The target was small ribosomal subunit protein uS17 from Candidatus Jorgensenbacteria, and the binder was a nanobody; residues are numbered sequentially along each chain.

Target sequence: MRKLKGTIVSDTMNRTRVIEITRTKKHRRYERYFTVTKRLKADDPKNEYKTGEAVVIEETRPLSKEKRWRVVARISNK

Starting nanobody, the first template: QVQLVETGGGLVQPGGSLRLSCTASGFTLRDYATTWYRQAPGKQRELVAVIASRGGGTNYTDSVRGRFTISRDNTKNMVYLQMNSLKPEDTAVYYCNVYEIDSWGQGTQVTVSS

A model of the two together, with the target as the first chain:
Amino acid sequence: MRKLKGTIVSDTMNRTRVIEITRTKKHRRYERYFTVTKRLKADDPKNEYKTGEAVVIEETRPLSKEKRWRVVARISNK
Amino acid sequence: QVQLVETGGGLVQPGGSLRLSCTASGFTLRDYATTWYRQAPGKQRELVAVIASRGGGTNYTDSVRGRFTISRDNTKNMVYLQMNSLKPEDTAVYYCNVYEIDSWGQGTQVTVSS
């Protein structure tokens, strides 16, 4: 099961959170760094996680066309 | 070296306004979600607002919705928190943070007192 870490940027949908994940990648040819950002929908069946929290999401069997992830843990924000 | 610095705090009367600034060096804020937190004496740090990367949206905790506005200025590599209709309950040290950078500044004190 793949796990990813990111920040919740929306909690307005029932049982669904939008997570933003930004990664730094190295350009092989130029030895320079660039960033890649994606937004993923993850299941939160208890509406437990809130906007601004850093969380772990885990890949699941598809819950819908767009929801293949589940929020599984809160990362400390300290 | 990567760094986040908060400025703009101060003493203000209830109903007043302040604009906080979060300035980044060593990385580009536009590429990341940026979150404002606050911590009042004797209380746990709480979330205030978040702005998603690049033209993404914003969100707020319920206690500040409609009064606070988070925004960014990518040309200055800054994120702002405009705080209007301030209340004594808003008294706290305010911090900006980017999860992926894992760096915290010293914060900026906001005091709302008559």
């Amino acid at each position: 099961m793949r796990k990813l870490k990111g920040t919740i940027v929306s909690d307005t949908m029932n049982r669904t959170r939008v997570i933003e994940i930004t990664r730094t990648k190295k350009h092989r040819r130029y030895e320079r760094y660039f960033t890649v950002t994606k937004r993923l929908k993850a299941d939160d069946p208890k509406n437990e996680y809130k906007t601004g929290e850093a969380v772990v999401i885990e890949e699941t069997r598809p819950l819908s066309k767009e929801k293949r992830w589940r929020v599984v843990a809160r990362i400390s924000n300290k | 070296q990567v760094q986040l610095v908060e400025t703009g705090g101060g003493l203000v009367q209830p109903g007043g306004s302040l604009r906080l600034s979060c300035t980044a060096s060593g990385f580009t804020l536009r590429d990341y979600a940026t979150t404002w937190y606050r911590q009042a004496p004797g209380k746990q740090r709480e979330l205030v607002a978040v702005i998603a990367s690049r033209g993404g949206g914003t969100n707020y905790t319920d206690s500040v919705r409609g009064r606070f506005t988070i925004s960014r200025d990518n040309t200055k590599n800054m994120v702002y928190l405009q705080m209007n209709s301030l209340k004594p309950e808003d008294t706290a040290v305010y911090y900006c943070n980017v999860y992926e950078i894992d760096s915290w500044g010293q914060g900026t004190q906001v005091t709302v007192s008559s």

All structures and all effects on binding described here were computed, and none was measured.

The first design carried Tyr99Gly/Glu100Ala, both in CDR3. In the template, Tyr99 packed against target residues Lys5, Ala54 and Ile75, while the Glu100 side chain hydrogen-bonded to the backbone of target Thr22. Predicted affinity decreased, and the template was kept. The new contacts could not be modelled reliably. A likely reason is that glycine and alanine removed, respectively, an aromatic surface and a hydrogen-bonding group, though the pair does not show which loss mattered more.

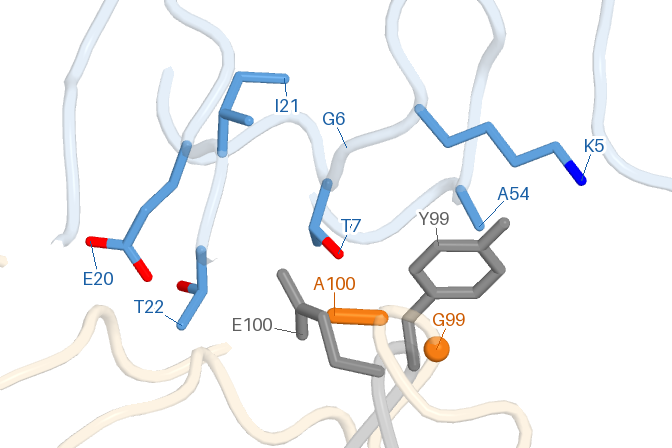
Close-up of Tyr99Gly/Glu100Ala, with the old side chains in gray, the new ones in orange and target residues, including Lys5, Thr22 and Ala54, in blue. Each close-up shows one of several predicted models, with close polar atoms joined by dashes; the description keeps to bonds found in a majority of the models.

The next design combined Ala33Lys in CDR1, Gly56Trp and Asn59Thr in CDR2, and Glu100Met in CDR3. Ala33 had packed on target Thr7 and hydrogen-bonded through its backbone to target Glu20. Gly56 made only marginal contact with target Arg39, Asn59 lay against target Thr51, and Glu100 held the backbone of Thr22. Predicted affinity decreased sharply, so the template did not change. No dependable contacts were available for the new residues. Methionine cannot replace the hydrogen bond of Glu100, which may have contributed, but the four mutations were not separated.

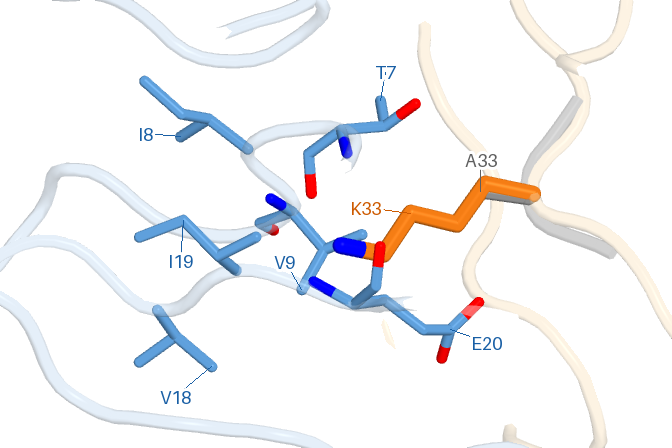
Close-up of Ala33Lys laid onto the earlier design's pose, with target residues Thr7, Val9 and Glu20 among those drawn.

Ala52Tyr/Gly56Glu changed two CDR2 positions. Ala52 had packed on target Val9, and Gly56 sat at the edge of target Arg39. The result was a large decrease in predicted affinity, and the template stood. The model gave no trustworthy placement for either new side chain. Tyrosine is much larger than alanine, so crowding near Val9 is a plausible cause. The negative charge of Glu56, which might have suited Arg39, did not rescue the pair.

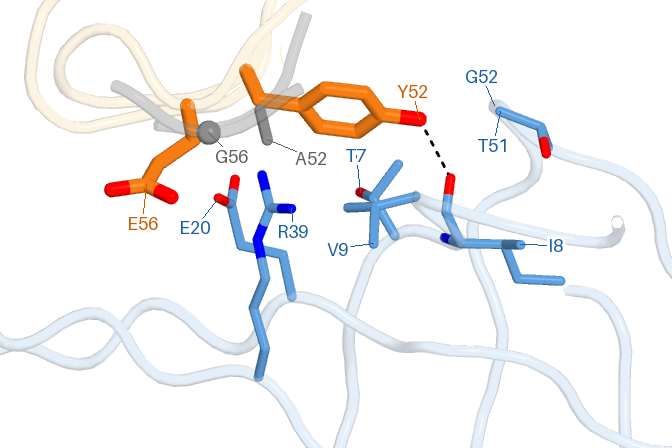
Close-up of Ala52Tyr/Gly56Glu, with target residues Val9, Arg39 and Thr51 among those drawn.

Ala33Lys was then tested with Val50Gly, Ser53Arg and Asn59Phe, the last three in CDR2. Ala33 contacted target Thr7 and Glu20 as before. Val50 packed on target Val9 and Thr51, and Asn59 also packed on Thr51. Ser53 hydrogen-bonded to Glu20 through both backbone and side chain, and to Arg39 through its backbone. Predicted affinity again decreased by a large margin; the template was retained. The new contacts remained unresolved. Arg53 would have brought positive charge towards Arg39, a possible source of repulsion, but any of the four mutations could have contributed.

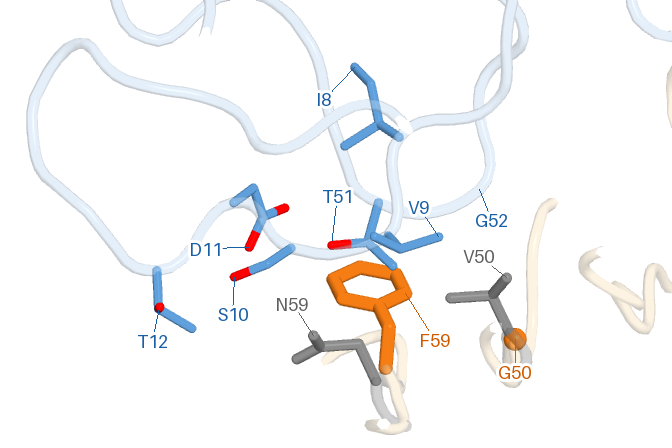
Close-up of Val50Gly and Asn59Phe laid onto the earlier design's pose, with target residues Val9, Ser10 and Thr51 among those drawn.

Arg54Asn/Thr58Ala in CDR2 were joined to Glu100Ser/Ile101Ser in CDR3. Arg54 only grazed target Thr35, and neither Thr58 nor Ile101 had a steady target contact. Glu100 was the one clear participant, through its side-chain hydrogen bond to the Thr22 backbone. This design had lower predicted affinity and did not replace the template. Its contacts could not be assigned with confidence. Serine is polar but shorter than glutamate, so it may not have maintained the link to Thr22.

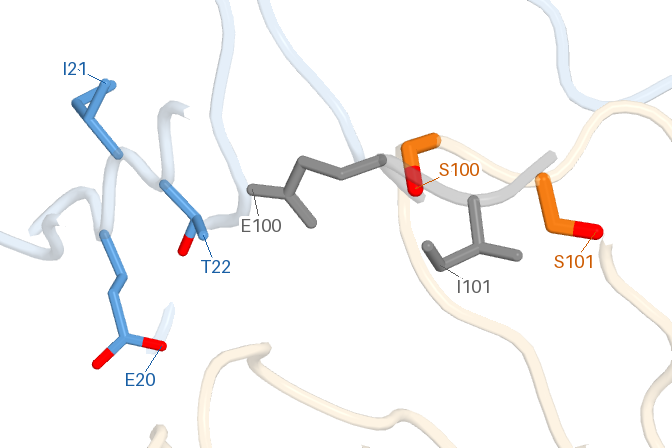
Close-up of Glu100Ser/Ile101Ser, with target residues Glu20, Ile21 and Thr22 drawn.

The following design contained Asp31Ser/Tyr32Arg/Thr35Ile in CDR1 and Gly56Ala in CDR2. Asp31 had hydrogen-bonded through its backbone to target Thr22 and Thr37, and through its side chain to target Thr35, on which it also packed. Tyr32 packed on Thr22. The binder's Thr35 had slight contact with target Thr7 and Gly52, and Gly56 had slight contact with Arg39. Predicted affinity fell steeply, leaving the template in place. No reliable new contacts emerged. Replacing the aromatic Tyr32 with a charged arginine may have weakened packing on Thr22, although the effect was not isolated.

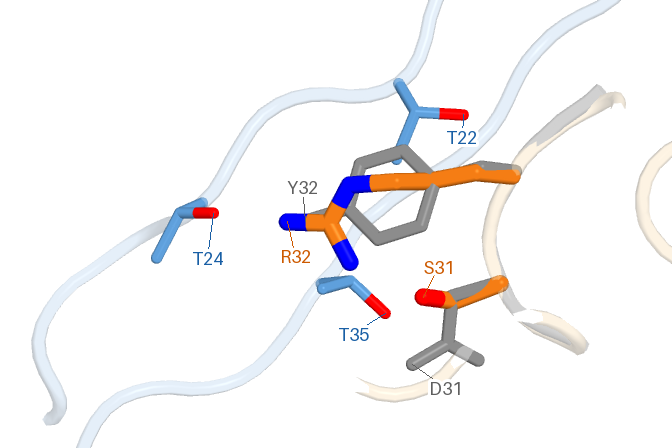
Close-up of Asp31Ser/Tyr32Arg laid onto the earlier design's pose, with target residues Thr22, Thr24 and Thr35 drawn.

Asp31Glu in CDR1 and Val50Leu in CDR2 were both conservative. Asp31 made the hydrogen bonds to Thr22, Thr35 and Thr37 described above, and Val50 packed on target Val9 and Thr51. Predicted affinity was essentially unchanged, and the template was not replaced. Glu31 kept only the backbone hydrogen bond to Thr37, whereas Leu50 preserved both of valine's contacts. Ala33 lost its contacts with Thr7 and Glu20, and Leu47 no longer packed on Gly52. The contacts do not explain why these losses left the prediction level.

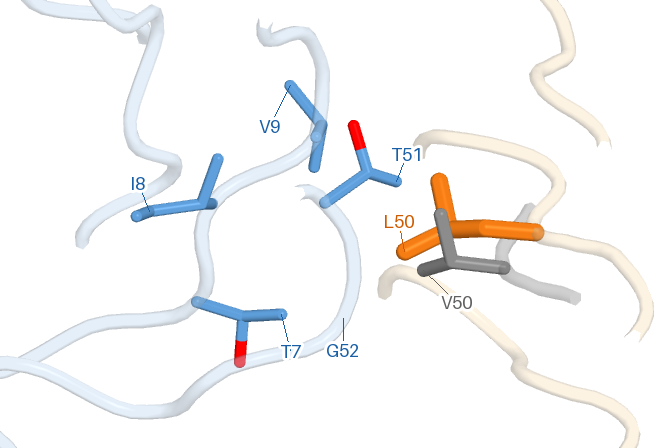
Close-up of Val50Leu, with target residues Val9, Thr51 and Gly52 among those drawn.

Ala33Arg, Ser53Tyr, Gly56Tyr and Tyr99Ile came next. Ala33 and Ser53 both engaged target Glu20, with Ser53 also reaching Arg39 through its backbone. Gly56 was peripheral to Arg39, and Tyr99 packed on Lys5, Ala54 and Ile75. The design showed a large decrease in predicted affinity, and work continued from the same template. Its new interactions were too uncertain to describe. Three small residues had become large ones, so steric crowding is a reasonable inference, but the loss of the aromatic ring at position 99 may also have counted.

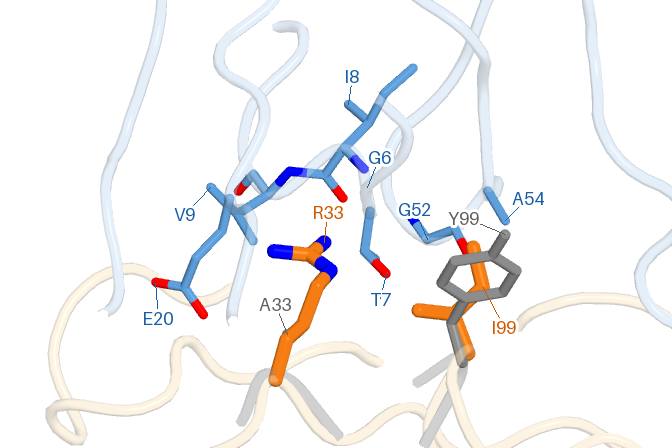
Close-up of Ala33Arg and Tyr99Ile laid onto the earlier design's pose, with target residues Thr7, Glu20 and Ala54 among those drawn.

Asp31Leu, Ala33Pro, Ser53Thr and Tyr99Phe changed four contacting positions at once. Asp31 had side-chain and backbone hydrogen bonds to target threonines, Ala33 touched Thr7 and Glu20, Ser53 hydrogen-bonded to Glu20 and Arg39, and Tyr99 packed on Lys5, Ala54 and Ile75. Predicted affinity increased, and this design became the template. Leu31 packed on Thr35 and kept the backbone hydrogen bond to Thr37. Pro33 packed on Thr7 and Glu20. Thr53 retained serine's hydrogen bonds and added packing on Glu20 and Thr37, while Phe99 extended its packing to Gly6. Arg54 gained a backbone hydrogen bond to Arg39, but Glu100 lost its bond to the Thr22 backbone. Greater nonpolar contact probably helped, without identifying the decisive mutation.

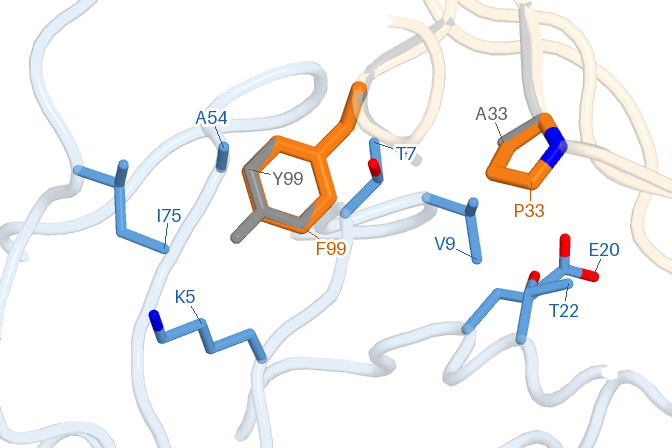
Close-up of Ala33Pro and Tyr99Phe, with target residues Lys5, Thr7, Glu20 and Ile75 among those drawn.

On this new template, Pro33Tyr, Val50Trp, Gly55Ala and Phe99Leu were combined. Pro33 packed on Thr7 and Glu20, Val50 on Val9, Thr51 and Gly52, and Phe99 on Lys5, Gly6, Ala54 and Ile75. Gly55 made little contact with Arg39. A marked decrease in predicted affinity followed, and the template was not updated. The new residues had no clear modelled contacts. Tryptophan may have been too bulky for the site occupied by Val50, but the group gives no proof of this.

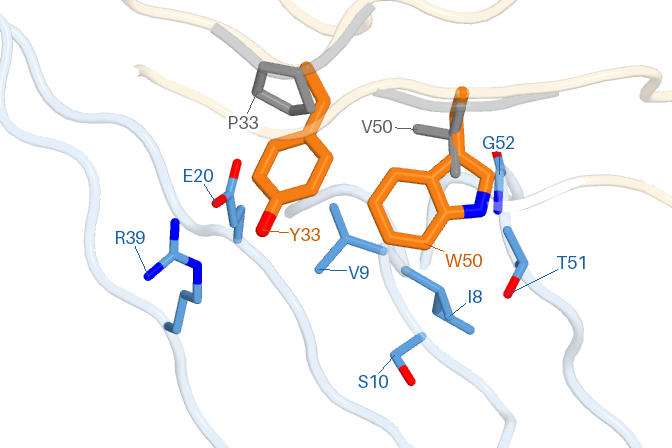
Close-up of Pro33Tyr and Val50Trp laid onto the earlier design's pose, with target residues Val9, Glu20 and Thr51 among those drawn.

Val50His, Thr53His and Gly56Trp in CDR2 were paired with Glu100His in CDR3. Val50 packed on Val9, Thr51 and Gly52; Thr53 combined hydrogen bonds to Glu20 and Arg39 with packing on Glu20 and Thr37. Gly56 remained marginal to Arg39, and Glu100 now packed on Thr22. Predicted affinity dropped greatly, so the template carried forward unaltered. Contacts for the replacements were not reliably predicted. One possible reason is that histidine at position 50 exchanged a compact nonpolar side chain for a larger polar one.

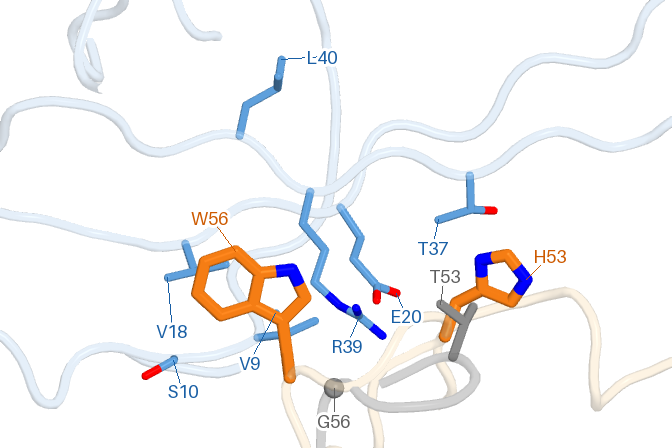
Close-up of Thr53His/Gly56Trp laid onto the earlier design's pose, with target residues Glu20, Thr37 and Arg39 among those drawn.

Pro33Asp/Gly55Arg introduced charge in CDR1 and CDR2. Pro33 had packed on Thr7 and Glu20, and Gly55 lay close to Arg39 with little contact. Predicted affinity was much lower, and the template was preserved. Neither new residue had a dependable set of contacts. The mutations placed negative charge near target Glu20 and positive charge near target Arg39, so like-charge repulsion is a likely explanation, although its two possible sources cannot be separated.

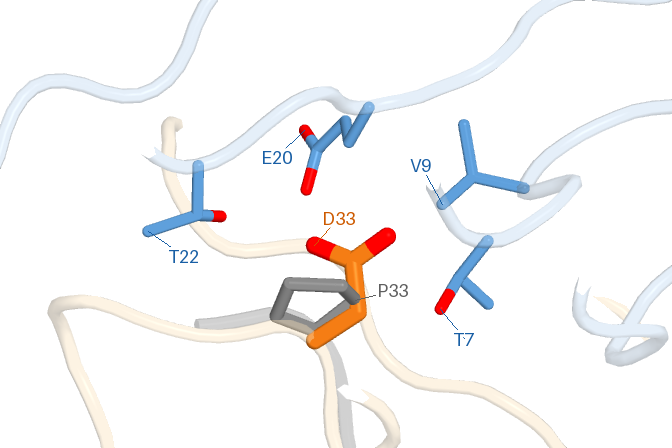
Close-up of Pro33Asp laid onto the earlier design's pose, with target residues Thr7, Val9, Glu20 and Thr22 drawn.

Gly55Asp/Thr58Ala was a second pair involving position 55. Gly55 still had only slight contact with Arg39, and Thr58 had no steady contact with the target. Predicted affinity increased, making this design the template. Asp55 formed a salt bridge with Arg39; Ala58 remained without a steady contact. The side chain of Arg54 gained a hydrogen bond to the Thr37 backbone, but its positive charge lay close to Arg39 and its own backbone bond to Arg39 was lost. The opposite charges of Asp55 and Arg39 offer the simplest explanation for the gain, although Thr58Ala was not tested separately.

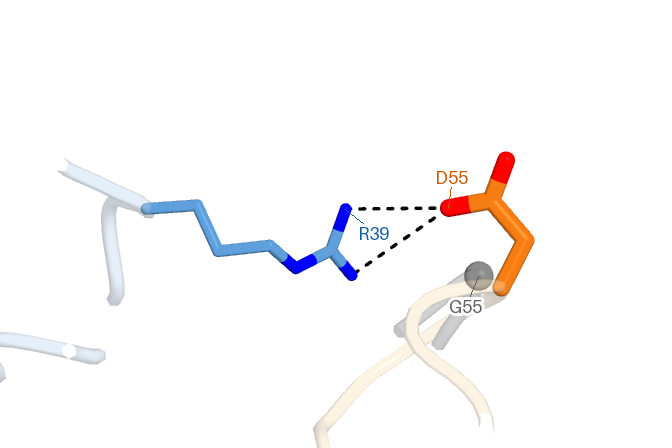
Close-up of Gly55Asp, with target residue Arg39 drawn.

Tyr32Leu/Pro33Leu/Thr35Leu in CDR1 were combined with Asp55Ser in CDR2. Tyr32 packed on target Thr22 and Thr35, Pro33 on Thr7, Val9 and Glu20, and the binder's Thr35 on Gly52. Asp55 supplied the salt bridge to Arg39. The design suffered a large decrease in predicted affinity, and the Asp55 template remained in use. The resulting contacts were not well defined. Serine lacks the charge needed for that salt bridge, which may be part of the reason, but the three leucines were changed alongside it.

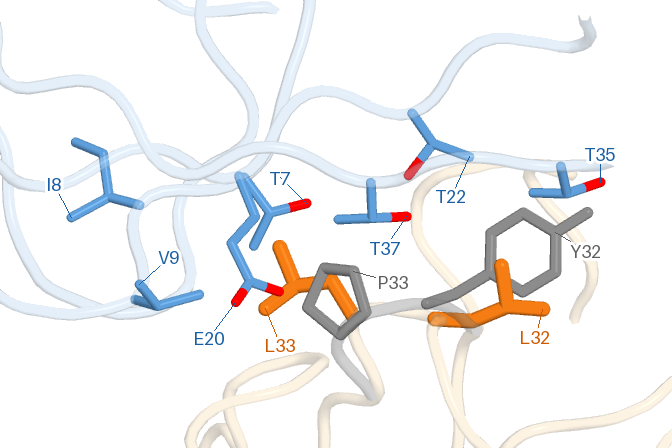
Close-up of Tyr32Leu/Pro33Leu laid onto the earlier design's pose, with target residues Thr7, Glu20, Thr22 and Thr35 among those drawn.

Arg30Tyr, Thr34Val and Thr35Leu in CDR1 were tested with Asp102Gly in CDR3. Only the binder's Thr35 had a steady target contact, packing on Gly52. Predicted affinity increased, and the design was adopted as the template. Leu35 packed on both Thr7 and Gly52, while the other three new residues still had no steady contacts. Leu47 exchanged packing on Glu53 for Thr51, and Trp104 gained packing on Lys78. Tyr37 lost a hydrogen bond to Asn77, and Val50 no longer packed on Gly52. The larger nonpolar side chain of Leu35 may have helped, but contributions from the other mutations cannot be excluded.

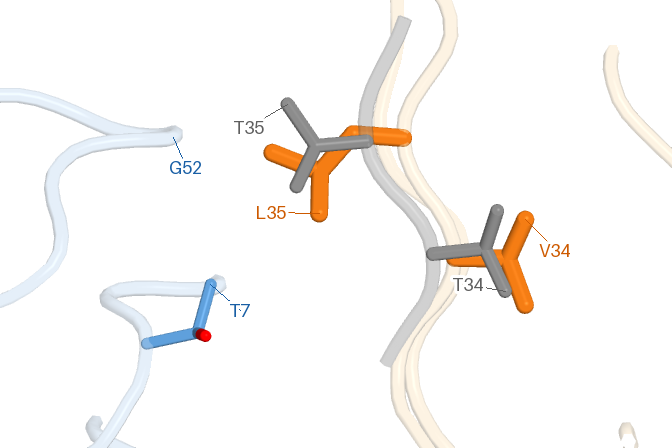
Close-up of Thr34Val/Thr35Leu, with target residues Thr7 and Gly52 drawn.

Leu31Asp, Pro33Ala, Thr53Ser and Phe99Tyr restored the starting residues at four positions. Leu31 packed on Thr35 with a backbone bond to Thr37, Pro33 packed on Thr7 and Glu20, Thr53 both packed and hydrogen-bonded, and Phe99 packed on Lys5, Gly6, Ala54 and Ile75. Predicted affinity decreased greatly, and the template was left as it stood. Asp31 regained hydrogen bonds to Thr22, Thr35 and Thr37, and Tyr99 matched every packing contact of phenylalanine. Ala33, however, kept only a backbone bond to Glu20, and Ser53 lost the packing on Glu20 and Thr37. Reduced nonpolar packing may have outweighed the added polar contacts, but the contacts alone do not account for so large a drop.

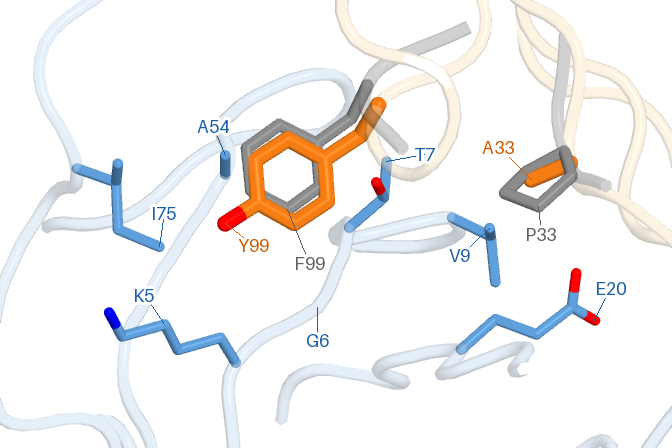
Close-up of Pro33Ala and Phe99Tyr, with target residues Lys5, Thr7, Glu20 and Ile75 among those drawn.

Tyr32Lys/Pro33Ile/Leu35Tyr in CDR1 were joined by Ala52Met in CDR2. Tyr32 packed on Thr22, Pro33 on Thr7 and Glu20, Leu35 on Thr7 and Gly52, and Ala52 on Val9. Predicted affinity decreased substantially, with no change to the template. The new contacts were again unclear. Methionine is larger than alanine, so crowding near Val9 is possible, but the other three mutations also altered contacting residues.

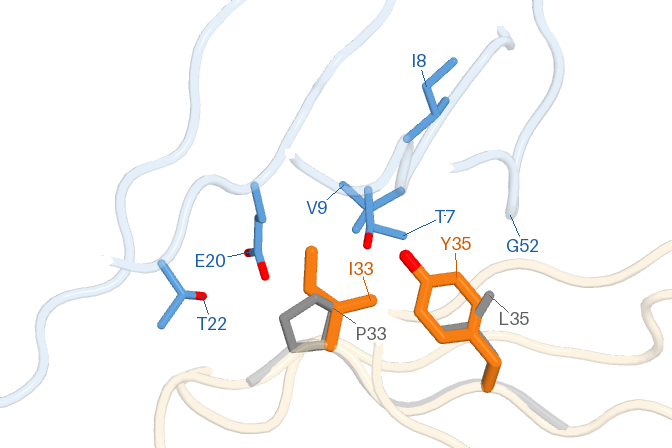
Close-up of Pro33Ile/Leu35Tyr laid onto the earlier design's pose, with target residues Thr7, Glu20, Thr22 and Gly52 among those drawn.

The best design overall was therefore the one that introduced Leu35, built on the earlier Leu31/Pro33/Thr53/Phe99 and Asp55 designs. Its predicted affinity was much higher than that of the starting nanobody, and its modelled interface was moderately confident.

Best design: QVQLVETGGGLVQPGGSLRLSCTASGFTLYLYPVLWYRQAPGKQRELVAVIATRDGGANYTDSVRGRFTISRDNTKNMVYLQMNSLKPEDTAVYYCNVFEIGSWGQGTQVTVSS

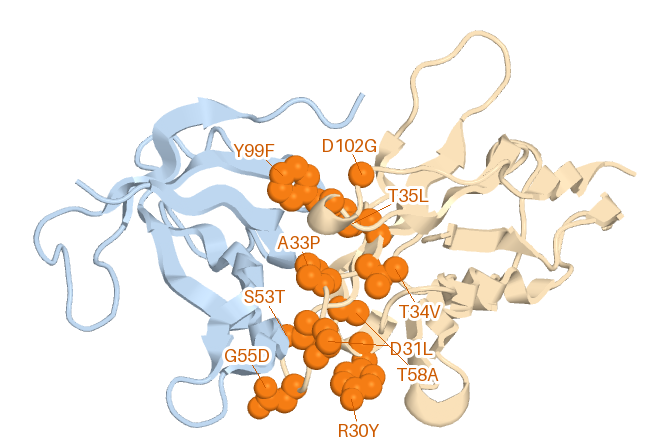
The whole final complex, with the target in pale blue, the binder in pale orange and the side chains that differ from the start as orange spheres.

For this target, the predictions favored a largely nonpolar binding surface with a few well-placed polar groups. In CDR1, they favored Leu31 beside target Thr35, Tyr32 on Thr22, Pro33 on Thr7 and Glu20, and Leu35 on Thr7 and Gly52. Charged replacements at position 33 appeared only in designs with large losses, but so did several uncharged ones, so charge alone cannot explain its preference.

In CDR2, the predictions favored compact nonpolar residues at positions 50 and 52, near Val9. Val50 could become leucine without a clear change in a paired test, whereas designs with glycine, histidine or tryptophan there fared much worse. Thr53 suited a site needing both hydrogen bonds and packing near Glu20, Arg39 and Thr37. Asp55 was favored opposite Arg39; designs with alanine, arginine or serine at that position lost predicted affinity. Asn59 also contributed in the final model, through a side-chain hydrogen bond to the Val9 backbone and packing on Ser10.

In CDR3, the predictions favored an aromatic residue at position 99, against Lys5, Gly6, Ala54 and Ile75, and Glu100 beside Thr22. The designs with glycine, isoleucine or leucine at position 99, or with alanine, methionine, serine or histidine at position 100, all lost predicted affinity. The predictions therefore advise against bulky residues at position 52, positive charge at position 55 and loss of the aromatic ring at position 99. Because every design combined mutations, these remain preferences to test individually, not established single-residue effects.